The target is glucose-6-phosphate isomerase from the TACK group.

Target sequence: MANATKPYSVAIDLGSGALKSFNKKVEVKLRDLRGFFYDRGAVDAAVYGLKNPTVYEYFENSQPSARGQMNFGVTTLNPGKVGSEYYMTRGHYHAKKRAAEIYVGLGGKGIVVMQTKEGRFFHSPISRGRIVYIPPLWAHRTVNTGEEKLSFFYAYASDAGHDYGTIRRKGFAKLVVEKGGRPKIIDNPKYSP

Starting binder sequence: MSERKERFIKIYAGISRASENMTAKELTRLYKKIVKKGGLNKKEKKALKELFKDLLKEVKERE

Co-folded model of the target and the binder:
């Protein structure tokens, strides 16, 4: 009943990744991610010294939370680091066990890291033209390993929900850091399965 | 960045890192010791106090 939305279309500027029309915008600043980066002291230092910079934002067309409905949008993730750890999205599991998600890279470059609660791990590059499939039960976090903004289209079930709390409490099993001028995926010493 | 700002940022980051393995009592002692040692201006003391309040809340939640 609550899904009486009429058909519509929206444009993406493929050059910039900008979503031309949206009903939701979220900006995530470095302070918001304090519990998610490995080095909380480096977060605090950067929040103070850089006046709480934006890490990423997303522009979304949200539908009512209902079976069969989809939310979609574009995330733009700034380049940068906290210590040696690249800027990243918060990371979450879907609250609903059957909800999947897809990403389509629009510009920039990075890595999507994914894990299950049972300890499986997978990662994929993301860049213009790459589609990343995130199955149900896989937490996911996108990392900007480049020097430009990383942008990607996403779509997911509108009733999926987001479980950030598990990631905040236990962490992600891997970190993506710069080492020797290159991205490296390493074990997270603070990870508590 | 000035030498003073760089020194304060090290103190600021240092208390944050230290708090990860401290009790609320230990963190409070550390904070008071840093302030009492001196060498912080008004702006730095204010920033450190705000950080301490946030860290203390976090430490108490995990105790």
């Amino acid at each position: 009943m609550a899904n009486a939305t009429k058909p519509y279309s929206v444009a993406i500027d493929l050059g910039s990744g900008a979503l031309k029309s949206f009903n939701k915008k979220v900006e995530v600043k470095l302070r918001d991610l304090r519990g998610f980066f490995y080095d909380r002291g480096a977060v605090d230092a950067a929040v103070y010294g850089l006046k709480n910079p934006t890490v990423y934002e997303y522009f979304e067309n949200s539908q009512p939370s209902a079976r069969g409905q989809m939310n979609f949008g574009v995330t733009t993730l700034n380049p940068g680091k906290v210590g040696s750890e690249y800027y990243m999205t918060r990371g979450h599991y879907h609250a609903k066990k059957r909800a999947a998600e897809i990403y389509v890279g629009l510009g920039g470059k990075g890595i999507v890291v994914m894990q299950t609660k049972e300890g499986r791990f997978f990662h994929s590059p993301i860049s213009r033209g790459r589609i990343v499939y995130i199955p149900p039960l896989w937490a996911h976090r996108t990392v900007n390993t480049g020097e430009e903004k990383l942008s990607f289209f996403y779509a997911y079930a509108s009733d999926a929900g987001h479980d950030y709390g598990t990631i905040r409490r236990k962490g992600f099993a891997k970190l993506v850091v710069e080492k020797g001028g290159r991205p490296k995926i390493i074990d997270n010493p603070k990870y508590s399965p | 960045m000035s030498e003073r700002k760089e020194r304060f940022i090290k103190i600021y980051a240092g208390i944050s890192r230290a708090s990860e393995n401290m009790t609320a009592k230990e963190l409070t002692r550390l904070y008071k010791k840093i302030v009492k040692k001196g060498g912080l201006n008004k702006k730095e003391k204010k920033a450190l106090k705000e950080l301490f309040k946030d860290l203390l809340k976090e430490v108490k939640e995990r105790e």

All structures and binding effects here are computed rather than measured, and may be mistaken.

The first variant makes the binder substitutions Lys5→Glu and Arg17→Lys, and it ranks lower than the starting design. Originally, Lys5 grazes target Gly49, while Arg17 lies against target Gly41 and forms a salt bridge with target Asp39. The variant cannot be placed reliably, so its contacts offer no explanation. The start remains the template, the best design so far.

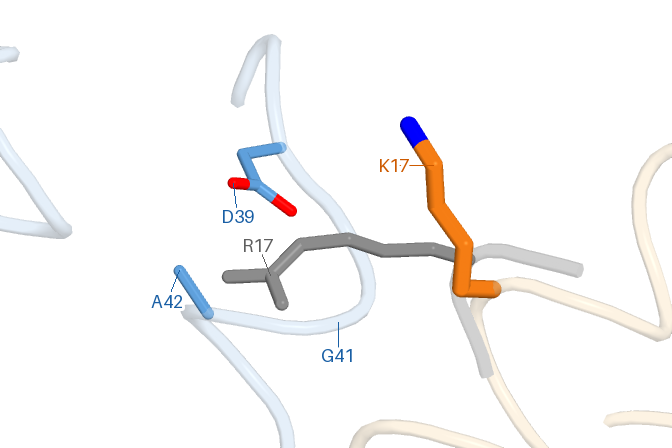
Binder Arg17→Lys near target Asp39 and Gly41, with the old side chain gray, the new one orange and target residues blue. In every panel, a dashed line is a polar contact in that particular model; the text goes by what most predictions agree on, which may be fewer bonds.

With Phe8→Gln and Tyr12→Phe, predicted binding is stronger. Gln8 only brushes target Tyr48, against which Phe8 rested. Without its hydroxyl, the ring at position 12 keeps that tyrosine but shifts from target Asp44 to Ala45 and Gly49, plausibly better company for a nonpolar group. Binder Lys5 also gains a hydrogen bond to the target Gly49 backbone. Both substitutions enter the template.

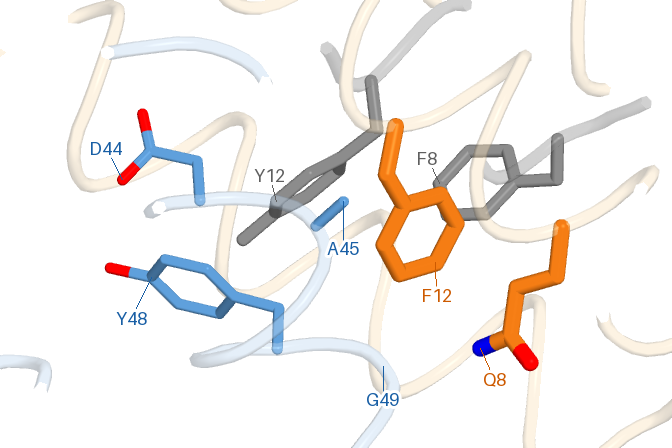
Tyr12→Phe and Phe8→Gln beside target Asp44, Ala45, Tyr48 and Gly49.

Ala13→Asp with Arg17→Trp is strongly disfavored by the calculation. Both original residues sit against target Gly41, and no dependable binding arrangement emerges afterward. A glycine lets a neighboring helix approach closely, so added charge or bulk may be hard to accommodate there.

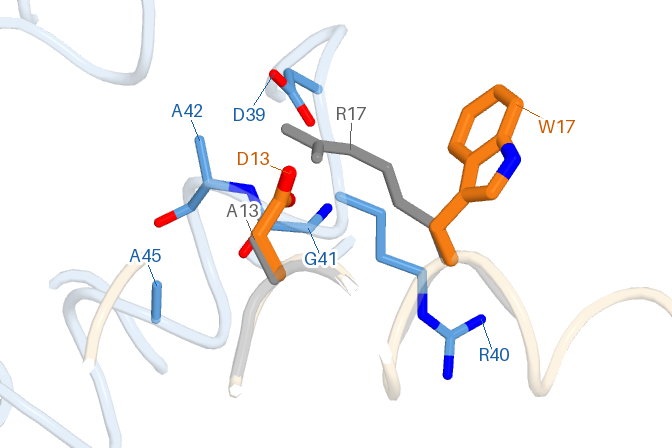
Ala13→Asp and Arg17→Trp, overlaid on the template's pose, near target Asp39 and Gly41.

The variant carrying Gln8→Ala and Leu51→Met is predicted to bind more weakly. Methionine keeps leucine's contacts with target Asp44 and Tyr48, but Ala8 has no lasting partner. Binder Lys5 loses its backbone hydrogen bond and Phe12 leaves target Ala45, suggesting a looser seat for the first helix.

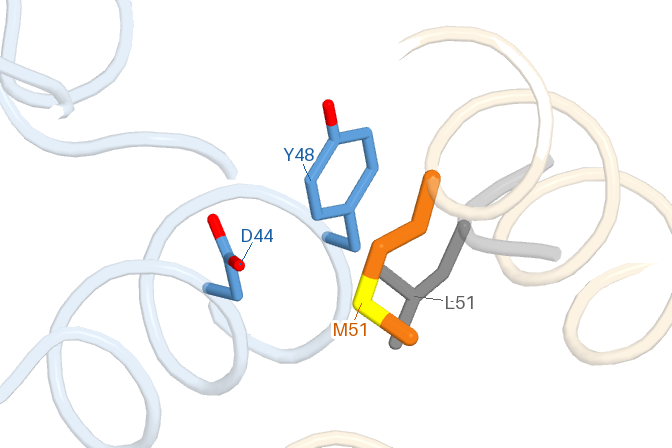
Leu51→Met beside target Asp44 and Tyr48.

Combining Arg17→Gln and Leu51→His ranks far lower. Glutamine cannot form arginine's salt bridge with target Asp39, and histidine puts a polar ring where leucine meets target Asp44 and Tyr48. Either could matter, but the modelled complex is too uncertain to tell.

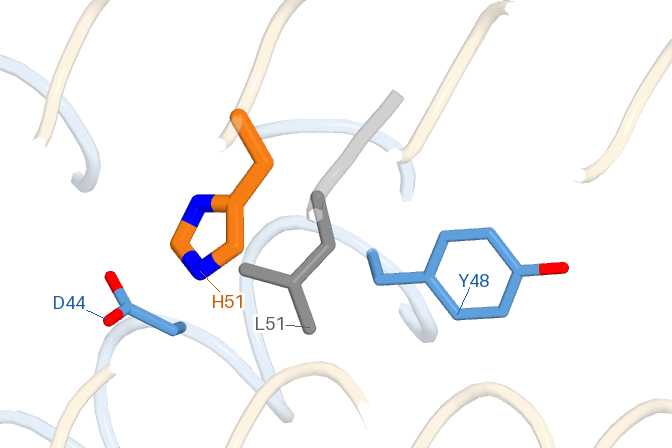
Leu51→His with target Asp44 and Tyr48.

For Gln8→Phe with Glu58→Val, predicted binding is much weaker. In the template, Gln8 touches the target lightly, whereas Glu58 pairs with target Arg34 and Arg40. Valine cannot supply that negative charge, a likely cost, although the variant has no reliable placement and the phenylalanine may contribute.

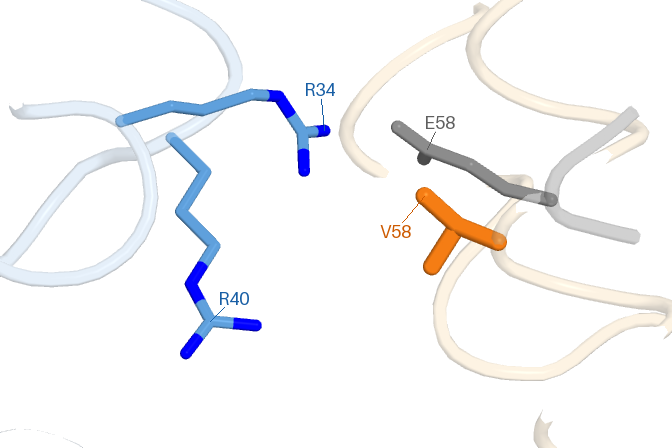
Glu58→Val near target Arg34 and Arg40.

Gln8→His with Glu50→Asp is favored by the calculation. Where glutamine made glancing contact, His8 hydrogen-bonds to the target Tyr48 backbone and rests on target Gly49 and Leu50. The shorter binder Asp50 still meets target Tyr48, now joined by binder Ala47. These gains may outweigh the losses, which include binder Lys5's backbone hydrogen bond and some packing by Phe12 and Asp54. This variant becomes the template.

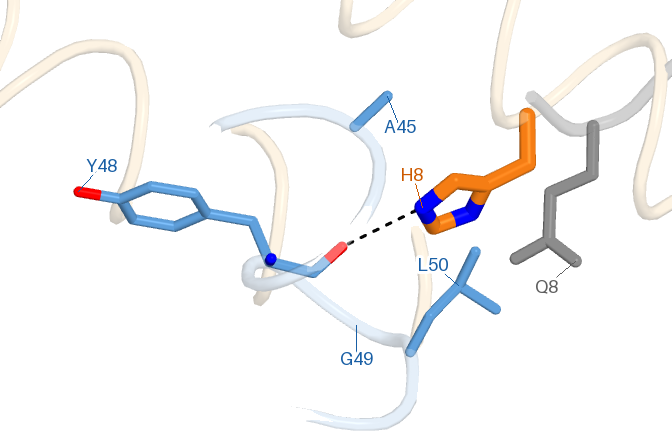
Gln8→His beside target Tyr48, Gly49 and Leu50.

With Arg17→Lys and Asp54→Ile, the design is predicted to bind far more weakly. Binder Asp54 forms a salt bridge with target Arg31 and a hydrogen bond with target Tyr48, and an isoleucine side chain can do neither. Lysine keeps the charge at position 17 but changes its reach. No trustworthy pose is available to show the new contacts.

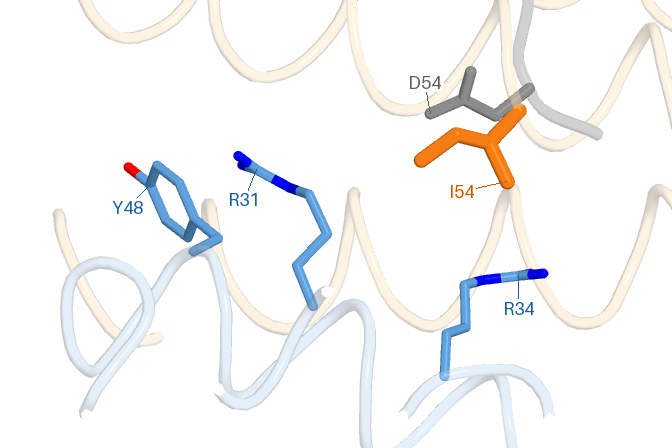
Asp54→Ile among target Arg31, Arg34 and Tyr48.

Ser19→Ala plus Leu55→Met ranks much lower. Position 19 has no steady partner either way, and position 55 only skims target Arg34, dropping a faint contact with target Asp44, so the local changes explain little. Farther away, new contacts appear, but binder His8 loses its hydrogen bond and Phe12 leaves target Ala45. The effect may be indirect.

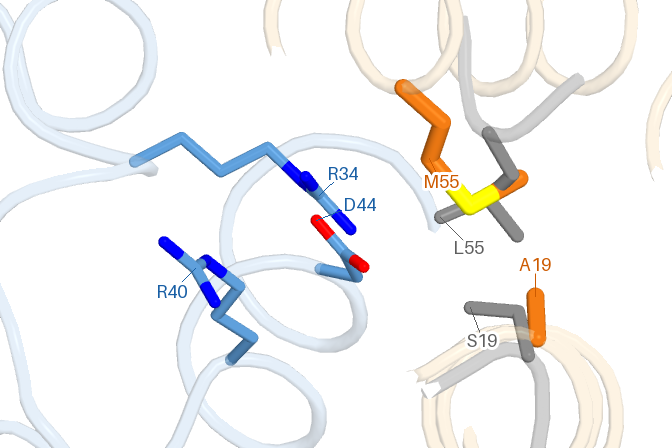
Leu55→Met and Ser19→Ala with target Arg34, Arg40 and Asp44.

After Lys5→Arg and Arg17→Asp, predicted binding is essentially unchanged. Arg5 touches target Leu50 more lightly than lysine did. Asp17 replaces the salt bridge to target Asp39 with a nearby like charge, yet it hydrogen-bonds to the target Gly41 backbone, which may compensate. That salt bridge therefore appears dispensable, at least in this pairing. The template is kept.

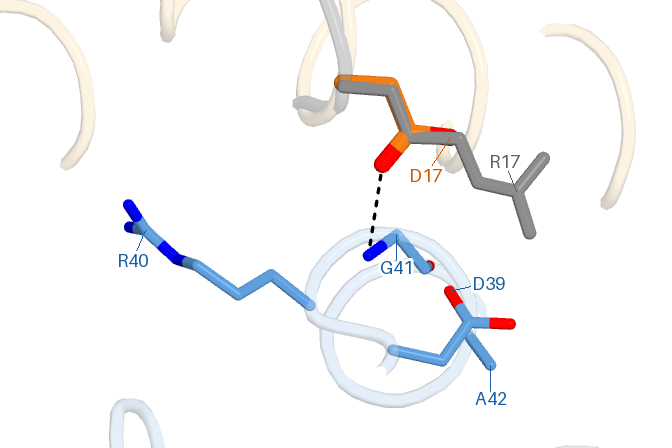
Arg17→Asp near target Asp39, Arg40 and Gly41.

The calculation strongly disfavors Glu20→Ile with Leu51→Phe. Isoleucine removes the charge that paired with target Lys190, and a rigid phenyl ring may crowd the space leucine fills beside target Asp44 and Tyr48. Both ideas are tentative because the variant's position is unresolved.

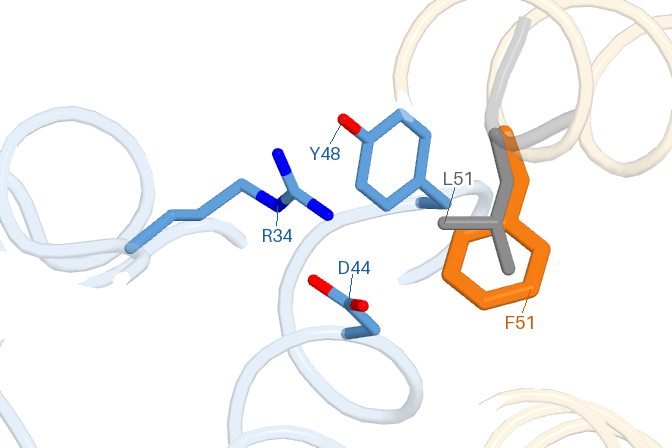
Leu51→Phe, overlaid on the template's pose, near target Arg34, Asp44 and Tyr48.

Ala13→Val and Ala47→Val together make predicted binding much weaker. The alanines lie against target Gly41 and Tyr48, respectively. Branched side chains might hold the helices away from the target, though there is no dependable structure to confirm this.

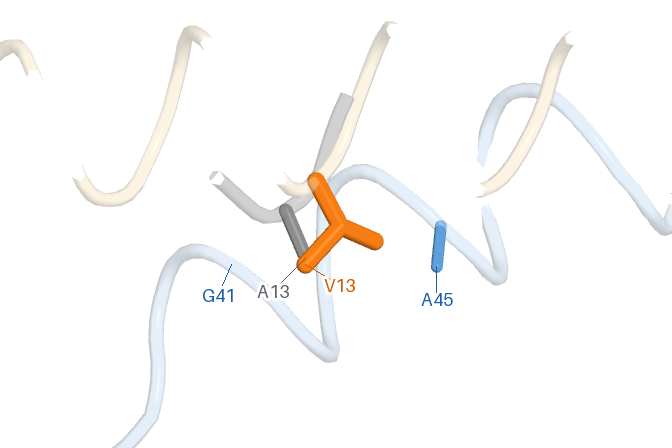
Ala13→Val beside target Gly41 and Ala45.

The variant with Ser16→Thr and Leu55→Gln ranks lower. Threonine preserves serine's hydrogen bond to target Asp44 and adds contact with target Arg40 and Gly41, while position 55 stays marginal. The contacts do not explain the decline. Threonine's lower helix propensity, or the loss of a nonpolar leucine, might affect the binder's own fold.

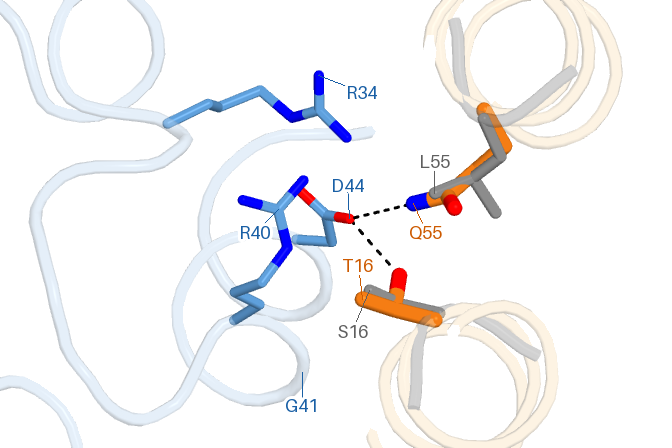
Ser16→Thr and Leu55→Gln near target Arg34, Arg40, Gly41 and Asp44.

Arg17→Gln with Asp54→Val is predicted to bind much more weakly. The salt bridges to target Asp39 and Arg31 and the hydrogen bond from position 54 to target Tyr48 give way to faint contacts. Binder His8 also loses its hydrogen bond, and Glu20 its salt bridge. Since position 17 has already tolerated losing its bridge, Asp54 is the likelier source of the drop, though it is not tested alone.

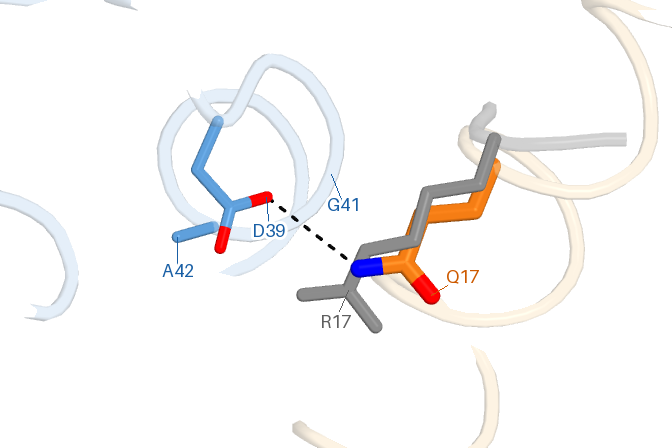
Arg17→Gln with target Asp39, Gly41 and Ala42.

His8→Phe and Phe12→Tyr restore two starting residues, and the variant ranks far lower. Phe8 rests on target Tyr48 without histidine's hydrogen bond, and Tyr12 trades target Ala45 for Asp44. Binder Asp50 and Leu51 both lose target Tyr48, suggesting that this aromatic pair hinders the third helix's approach to it.

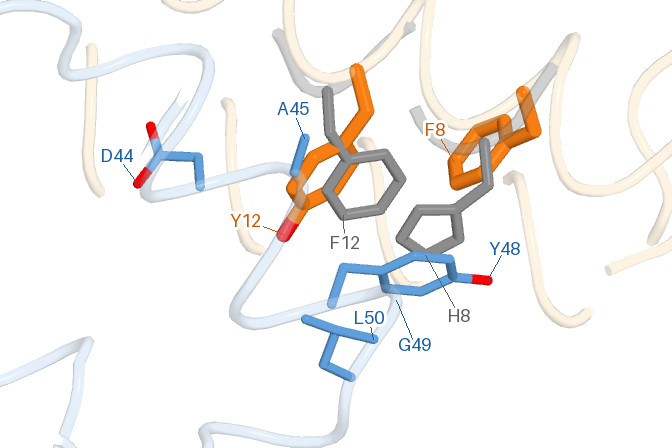
Phe12→Tyr and His8→Phe near target Asp44, Ala45, Tyr48 and Leu50.

With Ile9→Leu and Phe12→Leu, the design is predicted to bind more tightly. Ile9 met only target Ala45, whereas Leu9 also reaches target Gly49 and Leu50. Leu12 keeps phenylalanine's contacts with target Ala45 and Tyr48, so a ring seems unnecessary. Binder His8 loses its hydrogen bond and packing, for which Leu9 may compensate. Both substitutions are carried forward.

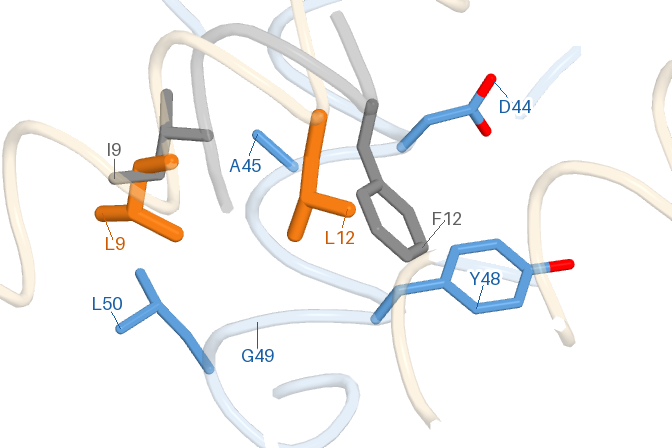
Phe12→Leu and Ile9→Leu beside target Ala45, Tyr48, Gly49 and Leu50.

This last variant is the best overall and ranks far higher than the start, from which it differs by Phe8→His, Ile9→Leu, Tyr12→Leu and Glu50→Asp.

Final binder sequence: MSERKERHLKILAGISRASENMTAKELTRLYKKIVKKGGLNKKEKKALKDLFKDLLKEVKERE

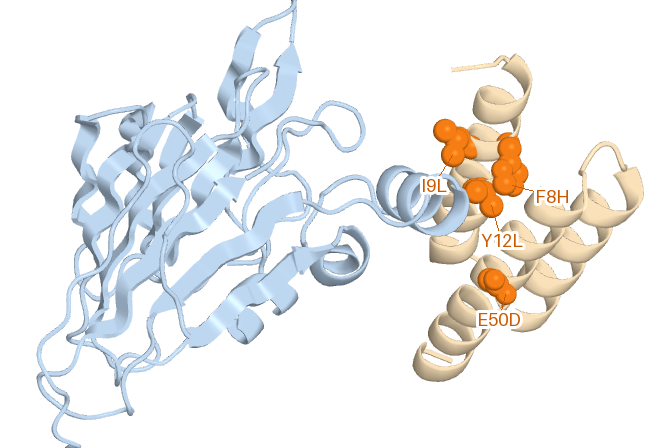
The whole final complex, with the target pale blue, the binder pale orange and the side chains that differ from the start as orange spheres.

The predictions favor a binder that combines compact nonpolar packing with acidic partners for the target's arginines. On the first helix, leucines at positions 9 and 12 cover target Ala45, Tyr48, Gly49 and Leu50, and a small Ala13 fits against target Gly41. Binder Lys5 hydrogen-bonds to the target Gly49 backbone, and Ser16 to target Asp44, while Ser19 and Glu20 engage target Arg40. Position 8 is polar in every favored variant, although it ends without a steady contact. Binder Arg17 pairs with target Asp39, but a variant with aspartate there ranks similarly.

On the third helix, the predictions favor small Ala47, acidic Asp50 and nonpolar Leu51 around target Tyr48, with carboxylates at positions 54 and 58 facing target Arg31, Arg34 and Arg40. They argue against making positions 20, 54 or 58 hydrophobic, enlarging Ala13 or Ala47, replacing Leu51 or Leu55, and restoring Phe8 with Tyr12. Because every variant changes two residues, each of these single-position preferences remains an inference.